Target, a bacterial PaaI family thioesterase: MSLIPDSELSGYAKLIGYRLMRWEPDFAEIVLDLGPEHHNRGHVAHGGVLATLIDTACGFAGCWAPPGESRAAVTLSMTTQFLAPAKSGRLIATGRRVGGGRGVFFATAEIRDADGAVVARGEGVFRYRDSSNRP

Starting nanobody, numbered sequentially along the chain: QVQLVESGGRLVQTGGSLRLSCAASGDTSSVFYIGWFRQAPGKEREFVAAIRTIDGKPYYADSVAGRFTISRDNAKNTVALQMNSLKPEDTAIYYCAAEAILGFTSRKFYWGQGTQVTVSS

Computed backbone of the complex, before any changes:
């Protein structure tokens, strides 16, 4: 069961259908069950969908916080390398915070299919938002 | 949305015990953390304890660790805070709070009205 079970959290997350499955310090796991709505005209996962998973896994990985703290971020830049096509089944994106400080963080992510084959890799730079919405 | 209702706040003497309860209702499926914050007069609201809903993992502020125990009744959708060895410094309004994670760009907090806990000398 996903950690955020209601994909209605945003219109874009709901549209794509990804779910946060694991979230630990400096780490996140995002999954997406591929359907026809994710395909390009060649009937494989659209590169934009894969880029979304890289962005999301990286972003969540850097934004884990214990209760009483709040971290949120916006993407400054990201890269995605498309390594193999994916047509169907579950994609698993794992993101890891690999560096940063109080203002920005760096993260990497990798997407694998259900057989463990690497579909895509990427990285990003993110800026922490003002945490003025803390209690 | 999510509504939170606290109960159990009252006056107790130093060294005493008190149990707070919070009932959650509404669309609670998106709640990631549920727990307690407190605010003493003239101070900022501070974290006390919370439970991560998916696995029940508890978290405690250093100031209450070992004295307070948080628990959740999954069937009743309630969370409780058992407060032992109370000190005058624990005097505060205690708020039940729930945090929904909307994405990595934003968080949403829901708050109860608060319940007063007063610890006398």
């Amino acid at each position: 069961m996903s950690l955020i079970p209601d994909s209605e959290l945003s219109g874009y997350a709901k549209l794509i259908g990804y779910r946060l499955m694991r979230w630990e310090p400096d780490f996140a796991e995002i999954v997406l069950d591929l359907g026809p709505e994710h395909h390009n005209r060649g009937h494989v996962a659209h590169g934009g969908v894969l880029a979304t998973l890289i962005d999301t896994a990286c972003g969540f990985a850097g934004c884990w916080a214990p209760p009483g703290e709040s971290r949120a971020a916006v993407t400054l830049s990201m890269t995605t390398q498309f390594l193999a096509p994916a047509k169907s089944g579950r994609l698993i994106a794992t993101g890891r915070r690999v560096g940063g400080g109080r203002g920005v963080f760096f993260a990497t992510a990798e997407i694998r299919d259900a057989d463990g084959a690497v579909v895509a890799r990427g990285e990003g730079v993110f800026r922490y938002r003002d945490s003025s919405n803390r209690p | 949305q999510v509504q939170l209702v606290e109960s159990g706040g009252r006056l107790v003497q130093t060294g005493g015990s008190l149990r707070l309860s919070c009932a959650a209702s509404g669309d609670t499926s998106s709640v990631f953390y549920i727990g307690w914050f407190r605010q003493a007069p003239g101070k900022e609201r501070e974290f006390v304890a919370a439970i991560r809903t998916i696995d029940g993992k508890p978290y405690y502020a250093d100031s209450v660790a070992g004295r307070f125990t948080i628990s959740r009744d999954n069937a009743k959708n309630t969370v409780a805070l058992q407060m032992n060895s109370l000190k005058p410094e624990d005097t505060a309004i205690y708020y039940c709070a729930a945090e929904a994670i909307l994405g990595f760009t934003s968080r949403k907090f829901y708050w109860g009205q608060g319940t007063q806990v007063t610890v006398s000398s």

All structures and effects on binding described here were computed, not measured.

## Mutant 1: F104P + F109L

In the starting binder's CDR3, Phe104 lay against target Asp55, Thr56, Gly59, Phe60, Cys63, Ala73 and Phe126, with a backbone hydrogen bond to Ala73. Binder Phe109 touched target Pro135. Compared with the start, F104P + F109L produced tighter predicted binding and became the current lead.

Pro104 covered a smaller patch, target Gly59, Phe60 and Cys63, and Leu109 met target Ile4. The binder shifted, bringing its Phe32, Phe37 and Ile54 onto target Leu20, Leu3 and Met21, respectively. Proline may have stiffened the loop in a favorable shape, although neither substitution was tested alone.

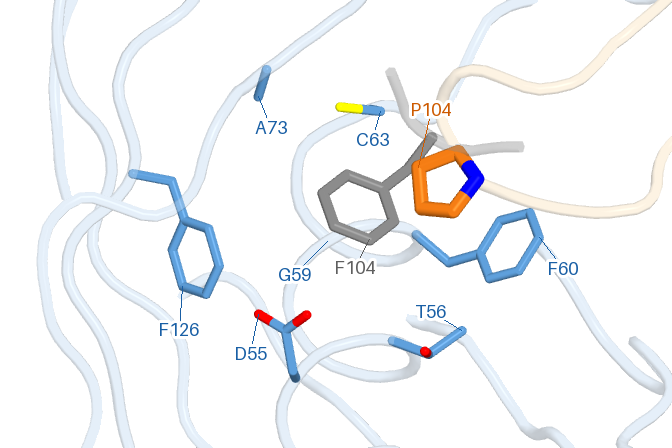
F104P, with the old side chain in gray, the new one in orange and target residues, including Gly59, Phe60 and Cys63, in blue. Throughout, dashed lines are the polar contacts of just the one model drawn; the text goes by what most predictions agree on, which may be fewer bonds.

## Mutant 2: D27W + P104F

Binder Asp27, in CDR1, grazed target Lys14, while Pro104 rested on target Gly59, Phe60 and Cys63. D27W + P104F was expected to weaken binding and was not kept.

Trp27 found no stable partner. Phe104 regained its original contacts, but the binder moved, losing Phe32's packing on target Leu20 and Arg52's salt bridge to target Glu24. Together with the first mutant, this suggested that phenylalanine's broader footprint came at a cost elsewhere.

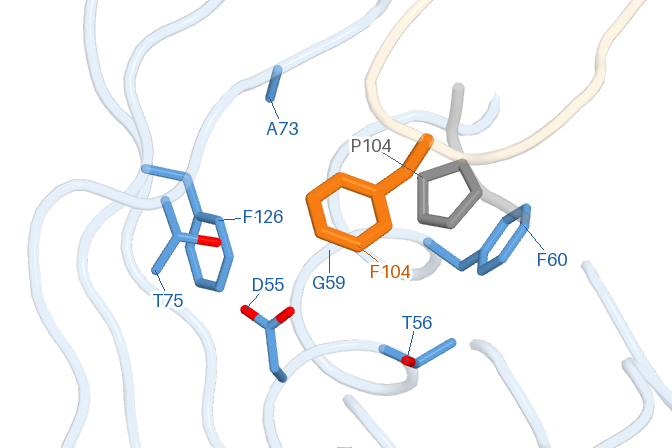
P104F beside target Thr56, Phe60, Ala73 and Phe126.

## Mutant 3: F32K + G103D

Phe32 in CDR1 packed against target Leu20 and Trp23, and Gly103 in CDR3 brushed target Tyr18 and Phe60. The predicted consequence of F32K + G103D was greatly weakened binding, so the lead stood.

No reliable binding arrangement emerged. Both substitutions put charge beside largely nonpolar side chains, where shedding water would probably be costly, and either could have been responsible.

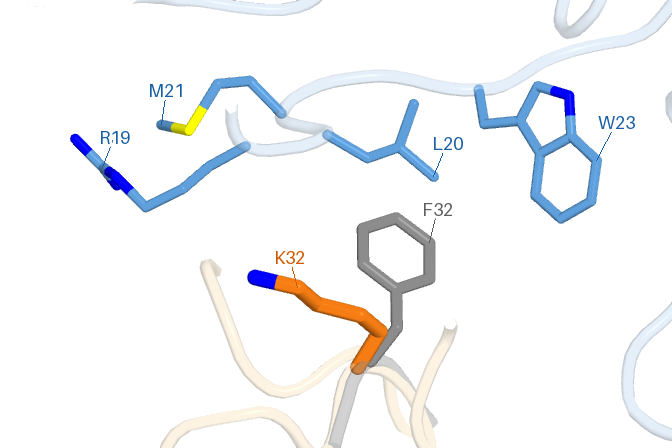
F32K overlaid on the lead's pose, near target Leu20, Met21 and Trp23.

## Mutant 4: Y33T + K108R

Tyr33 in CDR1 contacted target Trp23 and Pro67, and Lys108 in CDR3 leaned on target Leu9. According to the prediction, Y33T + K108R probably impaired recognition of the target severely, and the pair was dropped.

The binder could not be placed with confidence. Losing an aromatic ring against proline and tryptophan was a plausible cause, but arginine's broader tip may also have fitted poorly.

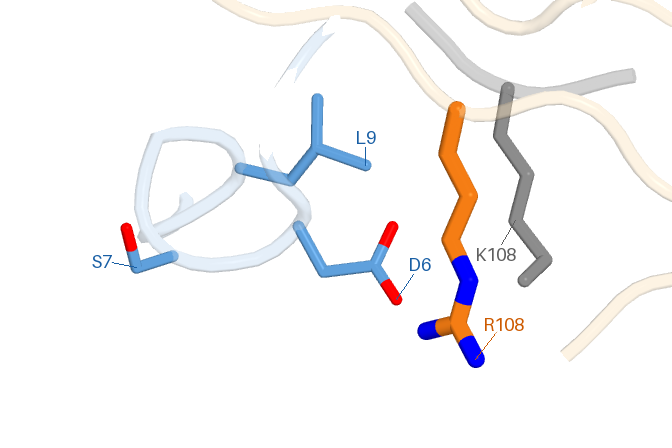
K108R near target Asp6, Ser7 and Leu9.

## Mutant 5: E99N + S106T

In CDR3, Glu99 touched target Ile4 and hydrogen-bonded to the backbone of target Gly68. Binder Ser106 sat against target Ser10 and bonded to its backbone. With E99N + S106T, the computed outcome was a steep decline in binding, and the lead was unchanged.

The new contacts were too uncertain to read. Hydrogen bonds to a backbone demand precise geometry, which the shorter asparagine or the branched threonine might have upset.

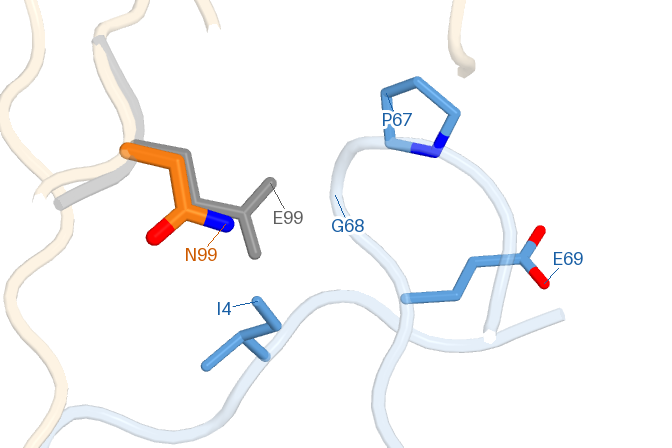
E99N superimposed on the lead's pose, with target Ile4, Gly68 and Glu69.

## Mutant 6: E99Q

This substitution removed the charge from binder Glu99, the partner of target Ile4 and Gly68, while preserving its length. Relative to the current lead, E99Q gave looser predicted binding and was set aside.

Gln99 held no lasting contact, and binder Arg107 also left target Ile4. Gains elsewhere, including a hydrogen bond from binder Ser106 to the backbone of target Glu8, did not compensate. The carboxylate itself appeared to help organize this part of the interface.

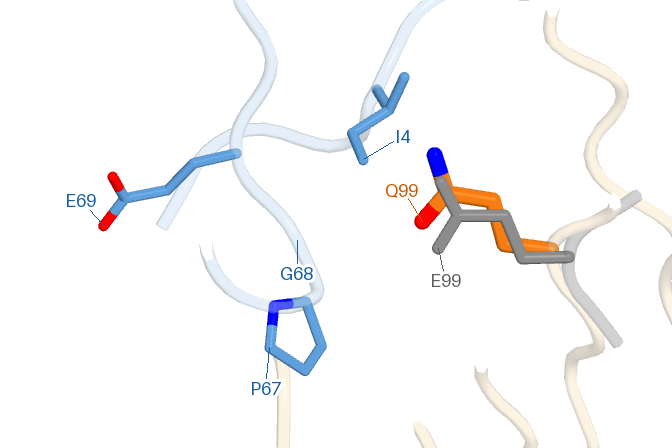
E99Q beside target Ile4, Pro67, Gly68 and Glu69.

## Mutant 7: I101Y

Ile101 in CDR3 nestled among target Leu20, Trp23 and Phe60. I101Y was expected to weaken binding substantially and was not adopted.

The prediction settled on no dependable complex. A hydrophobic site that accommodated isoleucine probably lacked room for tyrosine's ring or a partner for its hydroxyl.

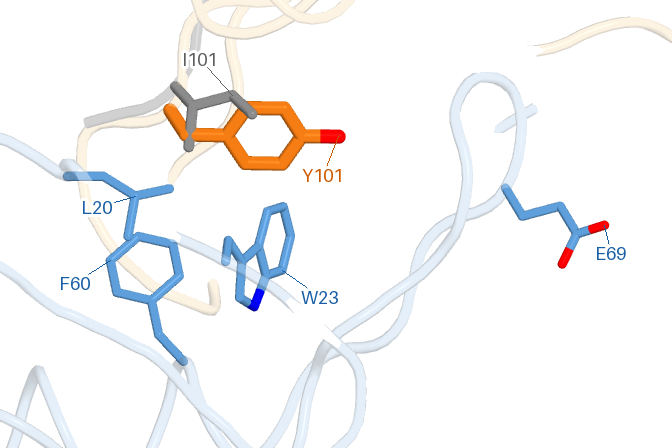
I101Y among target Leu20, Trp23, Phe60 and Glu69.

## Mutant 8: Y33R + E99S

Binder Tyr33 lay against target Trp23 and Pro67, while binder Glu99 engaged target Ile4 and Gly68. The modelled consequence of Y33R + E99S was much weaker binding, and neither substitution went forward.

The binder's position was unresolved. Serine lacked the carboxylate that E99Q had suggested was useful, and arginine put a flexible cation in place of an aromatic ring. Their shares of the loss could not be separated.

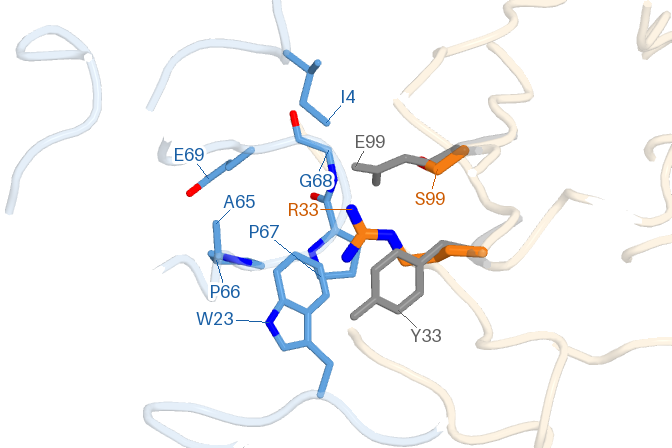
Y33R + E99S mapped onto the lead's pose, near target Ile4, Trp23, Pro67 and Gly68.

## Mutant 9: G103I

Binder Gly103 made only glancing contact with target Tyr18 and Phe60. As modelled, G103I probably impaired recognition to a large degree, leaving the lead in place.

Despite its bulk, Ile103 merely skimmed target Leu9, Ala13, Tyr18 and Phe60. Binder Phe37 and Glu99 came off target Leu3 and Ile4, and binder Ser106 lost its hydrogen bond to target Ser10. A large branched residue seemed to disturb the loop's seating without adding useful packing.

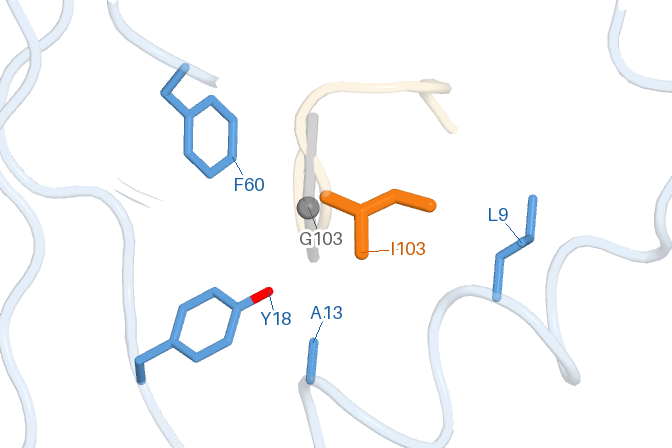
G103I with target Leu9, Ala13, Tyr18 and Phe60.

## Mutant 10: K57H + L102F

Lys57 in CDR2 formed a salt bridge with target Glu24, and Leu102 in CDR3 contacted target Leu9, Ala13 and Lys14. When K57H + L102F was introduced, predicted binding declined, and the pair was discarded.

His57 had no persistent contact, and binder Arg52 also lost its bridge to target Glu24. Phe102 lay on target Leu9 and Ser10, its backbone bonding to target Tyr18. The lost charge pairing was a likely cause, though the larger ring may have contributed.

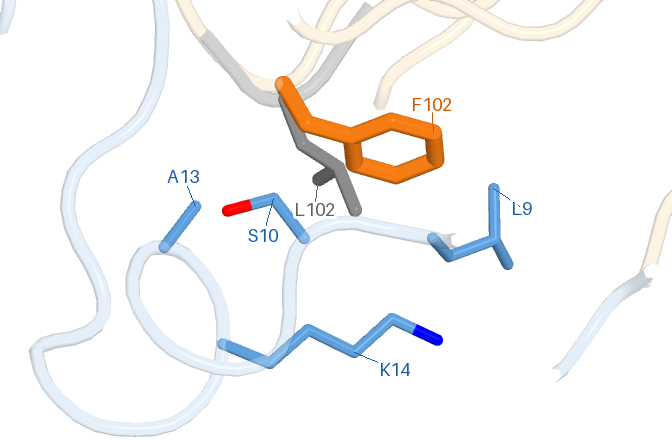
L102F beside target Leu9, Ser10, Ala13 and Lys14.

## Mutant 11: L109R

Binder Leu109 made a hydrophobic contact with target Ile4. Set against the current lead, L109R produced looser computed binding and was not retained.

Arg109 scarcely reached target Gly68. The binder repositioned, separating its Glu99 from target Ile4 and Gly68 and its Phe37 from target Leu3. A nonpolar side chain apparently suited the target's greasy N-terminal segment better than a long, charged one.

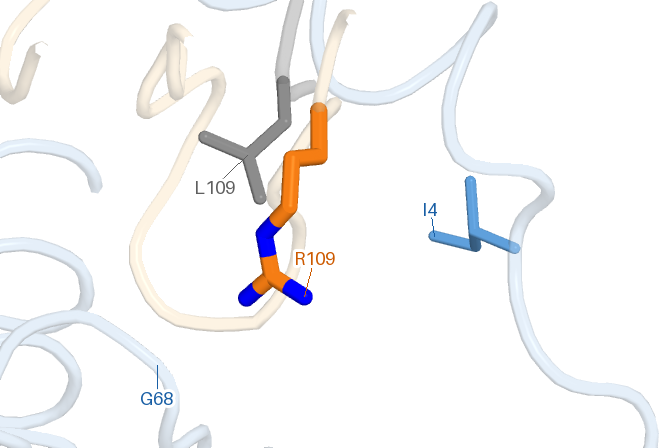
L109R near target Ile4 and Gly68.

## Mutant 12: G103V + T105Q

Binder Gly103 lightly touched target Tyr18 and Phe60, and Thr105, also in CDR3, rested on target Ala72. G103V + T105Q was expected to reduce binding, so the lead remained.

Val103 met target Ser10, and the backbone of Gln105 bonded to target Arg129. Neighboring backbone hydrogen bonds also appeared, but binder Phe37, Glu99 and Pro104 lost their packing on target Leu3, Ile4 and Cys63, respectively. The resemblance to G103I suggested trouble with branching at 103, without clearing glutamine.

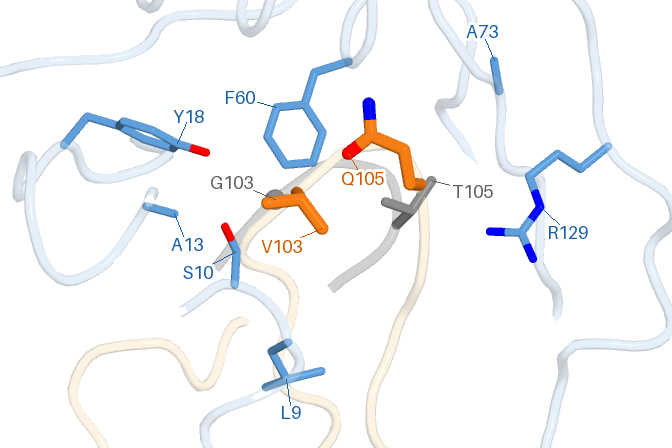
G103V + T105Q with target Ser10, Tyr18, Phe60, Ala73 and Arg129.

## Mutant 13: S106I + Y110A

Binder Ser106 hydrogen-bonded to the backbone of target Ser10, while Tyr110 at the end of CDR3 just reached target Leu9. The predicted consequence of S106I + Y110A was sharply weakened binding, and both were left behind.

No trustworthy arrangement was available to inspect. Isoleucine could not supply serine's side-chain hydrogen bond, and removing the tyrosine ring may have deprived the loop of internal support.

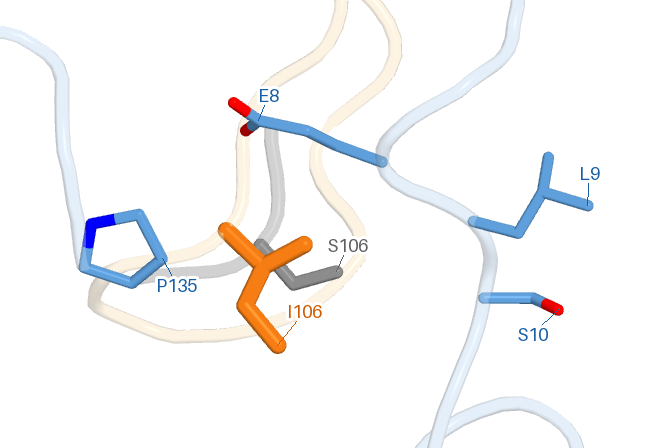
S106I beside target Glu8, Leu9, Ser10 and Pro135.

## Mutant 14: Y33E + T105W

Binder Tyr33 touched target Trp23 and Pro67, and binder Thr105 touched target Ala72. By the prediction, Y33E + T105W probably damaged recognition badly, and the current lead was kept.

The geometry of the complex was uncertain. Tryptophan may have been too large for position 105. Every replacement of Tyr33 had also accompanied a large loss, which hinted that its ring mattered, although none had been made alone.

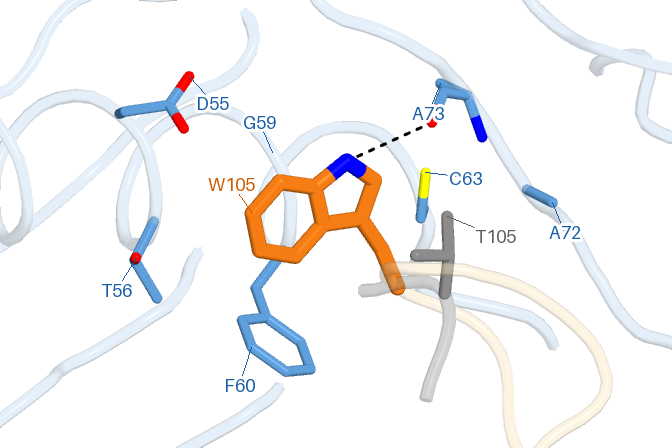
T105W near target Thr56, Phe60, Cys63, Ala72 and Ala73.

## Mutant 15: Y59N + K108S

Tyr59 in CDR2 lay on target Pro67, and binder Lys108 lay along target Leu9. After Y59N + K108S, the computed outcome was a large drop in binding, and the mutant was not pursued.

It had no well-defined placement on the target. Both substitutions shortened a side chain and removed nonpolar surface, so lost packing at either site was a reasonable explanation.

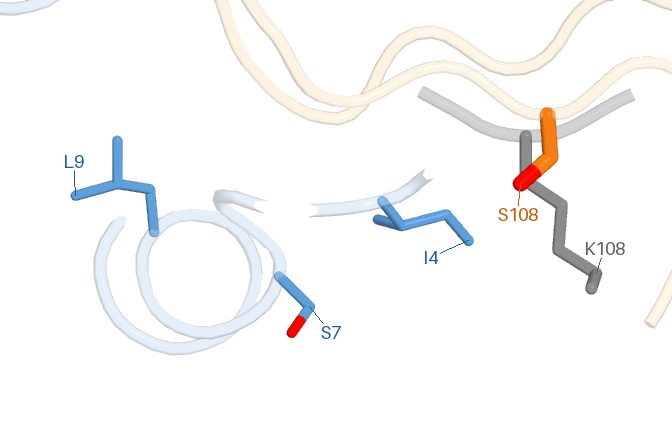
K108S with target Ile4, Ser7 and Leu9.

## Mutant 16: F32V

The ring of binder Phe32 spanned target Leu20 and Trp23. In comparison with the current lead, F32V gave far looser predicted binding and was rejected.

No contacts could be assigned with confidence. Because valine was still hydrophobic, this lone substitution suggested that the site needed the reach or flat face of an aromatic ring.

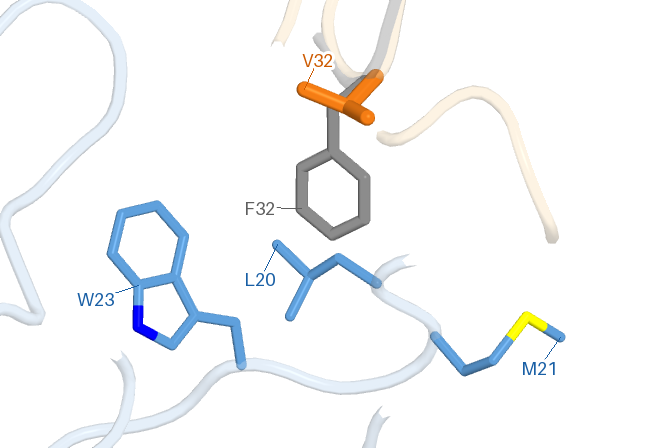
F32V overlaid on the lead's pose, beside target Leu20, Met21 and Trp23.

## Mutant 17: G103A + T105S

Binder Gly103 sat at the edge of target Tyr18 and Phe60, and binder Thr105 packed against target Ala72. G103A + T105S was expected to improve binding and became the current lead.

Ala103 only brushed target Ser10, Tyr18 and Phe60, while Ser105 hydrogen-bonded to the backbone of target Ala73. Binder Leu102 lost contact with target Ala13. The gain could have come from the new bond, from alanine steadying the loop without the bulk of valine or isoleucine, or from both.

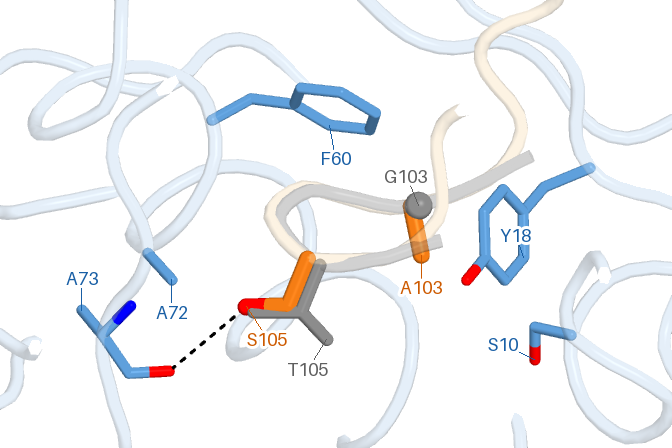
G103A + T105S among target Ser10, Tyr18, Phe60, Ala72 and Ala73.

## Mutant 18: F32Y

In the new lead, binder Phe32 still rested on target Leu20 and Trp23. As modelled, F32Y probably enhanced recognition of the target, and it was carried forward.

Tyr32 preserved that packing, added contact with target Met21 and hydrogen-bonded to the backbones of Met21 and Trp23. It likely helped by keeping the ring that valine and lysine lacked while offering a hydroxyl to the target's strand.

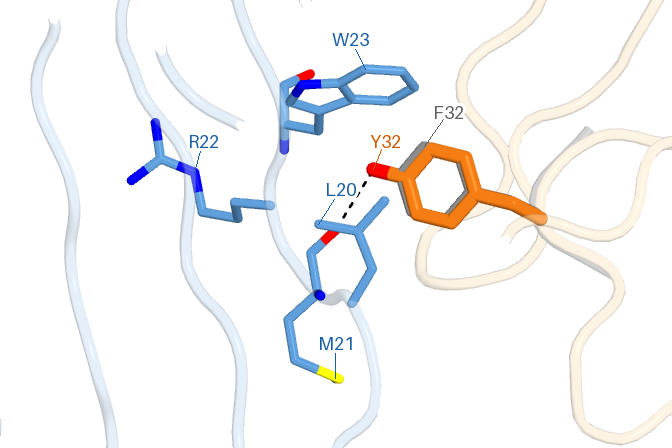
F32Y beside target Leu20, Met21, Arg22 and Trp23.

## The resulting design

The best design was mutant 18, which carried F32Y + G103A + F104P + T105S + F109L. It had a confidently modelled interface and was predicted to bind far better than the start.

Its sequence: QVQLVESGGRLVQTGGSLRLSCAASGDTSSVYYIGWFRQAPGKEREFVAAIRTIDGKPYYADSVAGRFTISRDNAKNTVALQMNSLKPEDTAIYYCAAEAILAPSSRKLYWGQGTQVTVSS

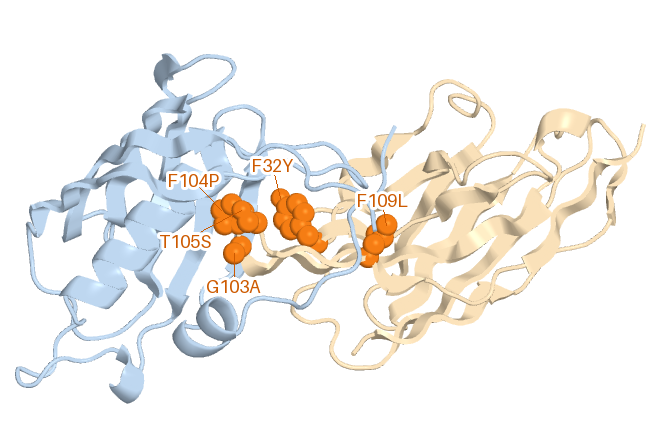
The whole final complex, with the target in pale blue, the binder in pale orange and side chains that differ from the start as orange spheres.

## What the predictions favored

Along the target strand from Leu20 to Glu24, the predictions favored an aromatic residue at binder position 32, best of all tyrosine, and positive CDR2 residues such as Arg52 opposite target Glu24. Binder Tyr33, Phe47 and Tyr59 supplied rings around target Pro67, although their individual value was never isolated.

In CDR3, the preferred binder placed aliphatic Ile101 against target Trp23 and Phe60, and Leu102 against target Leu9 and Lys14. A compact run followed, with alanine at 103, proline at 104, and serines at 105 and 106 bonding to the target backbone. Glutamate at 99 and leucine at 109 were favored near the target's N-terminal segment. Binder Arg107, never varied, bonded to the backbones of target Cys63, Glu69 and Arg71, and binder Lys108 paired with target Asp6.

Single substitutions argued against losing the ring at binder position 32, neutralizing 99, adding bulk at 101 or a large branched residue at 103, and placing arginine at 109. Paired substitutions gave less certain warnings against replacing binder Tyr33, Lys57, Tyr59, Ser106 or Lys108. Overall, the predictions favored a compact CDR3 tip and well-placed hydroxyls over larger side chains that made local contacts while disturbing the rest of the interface.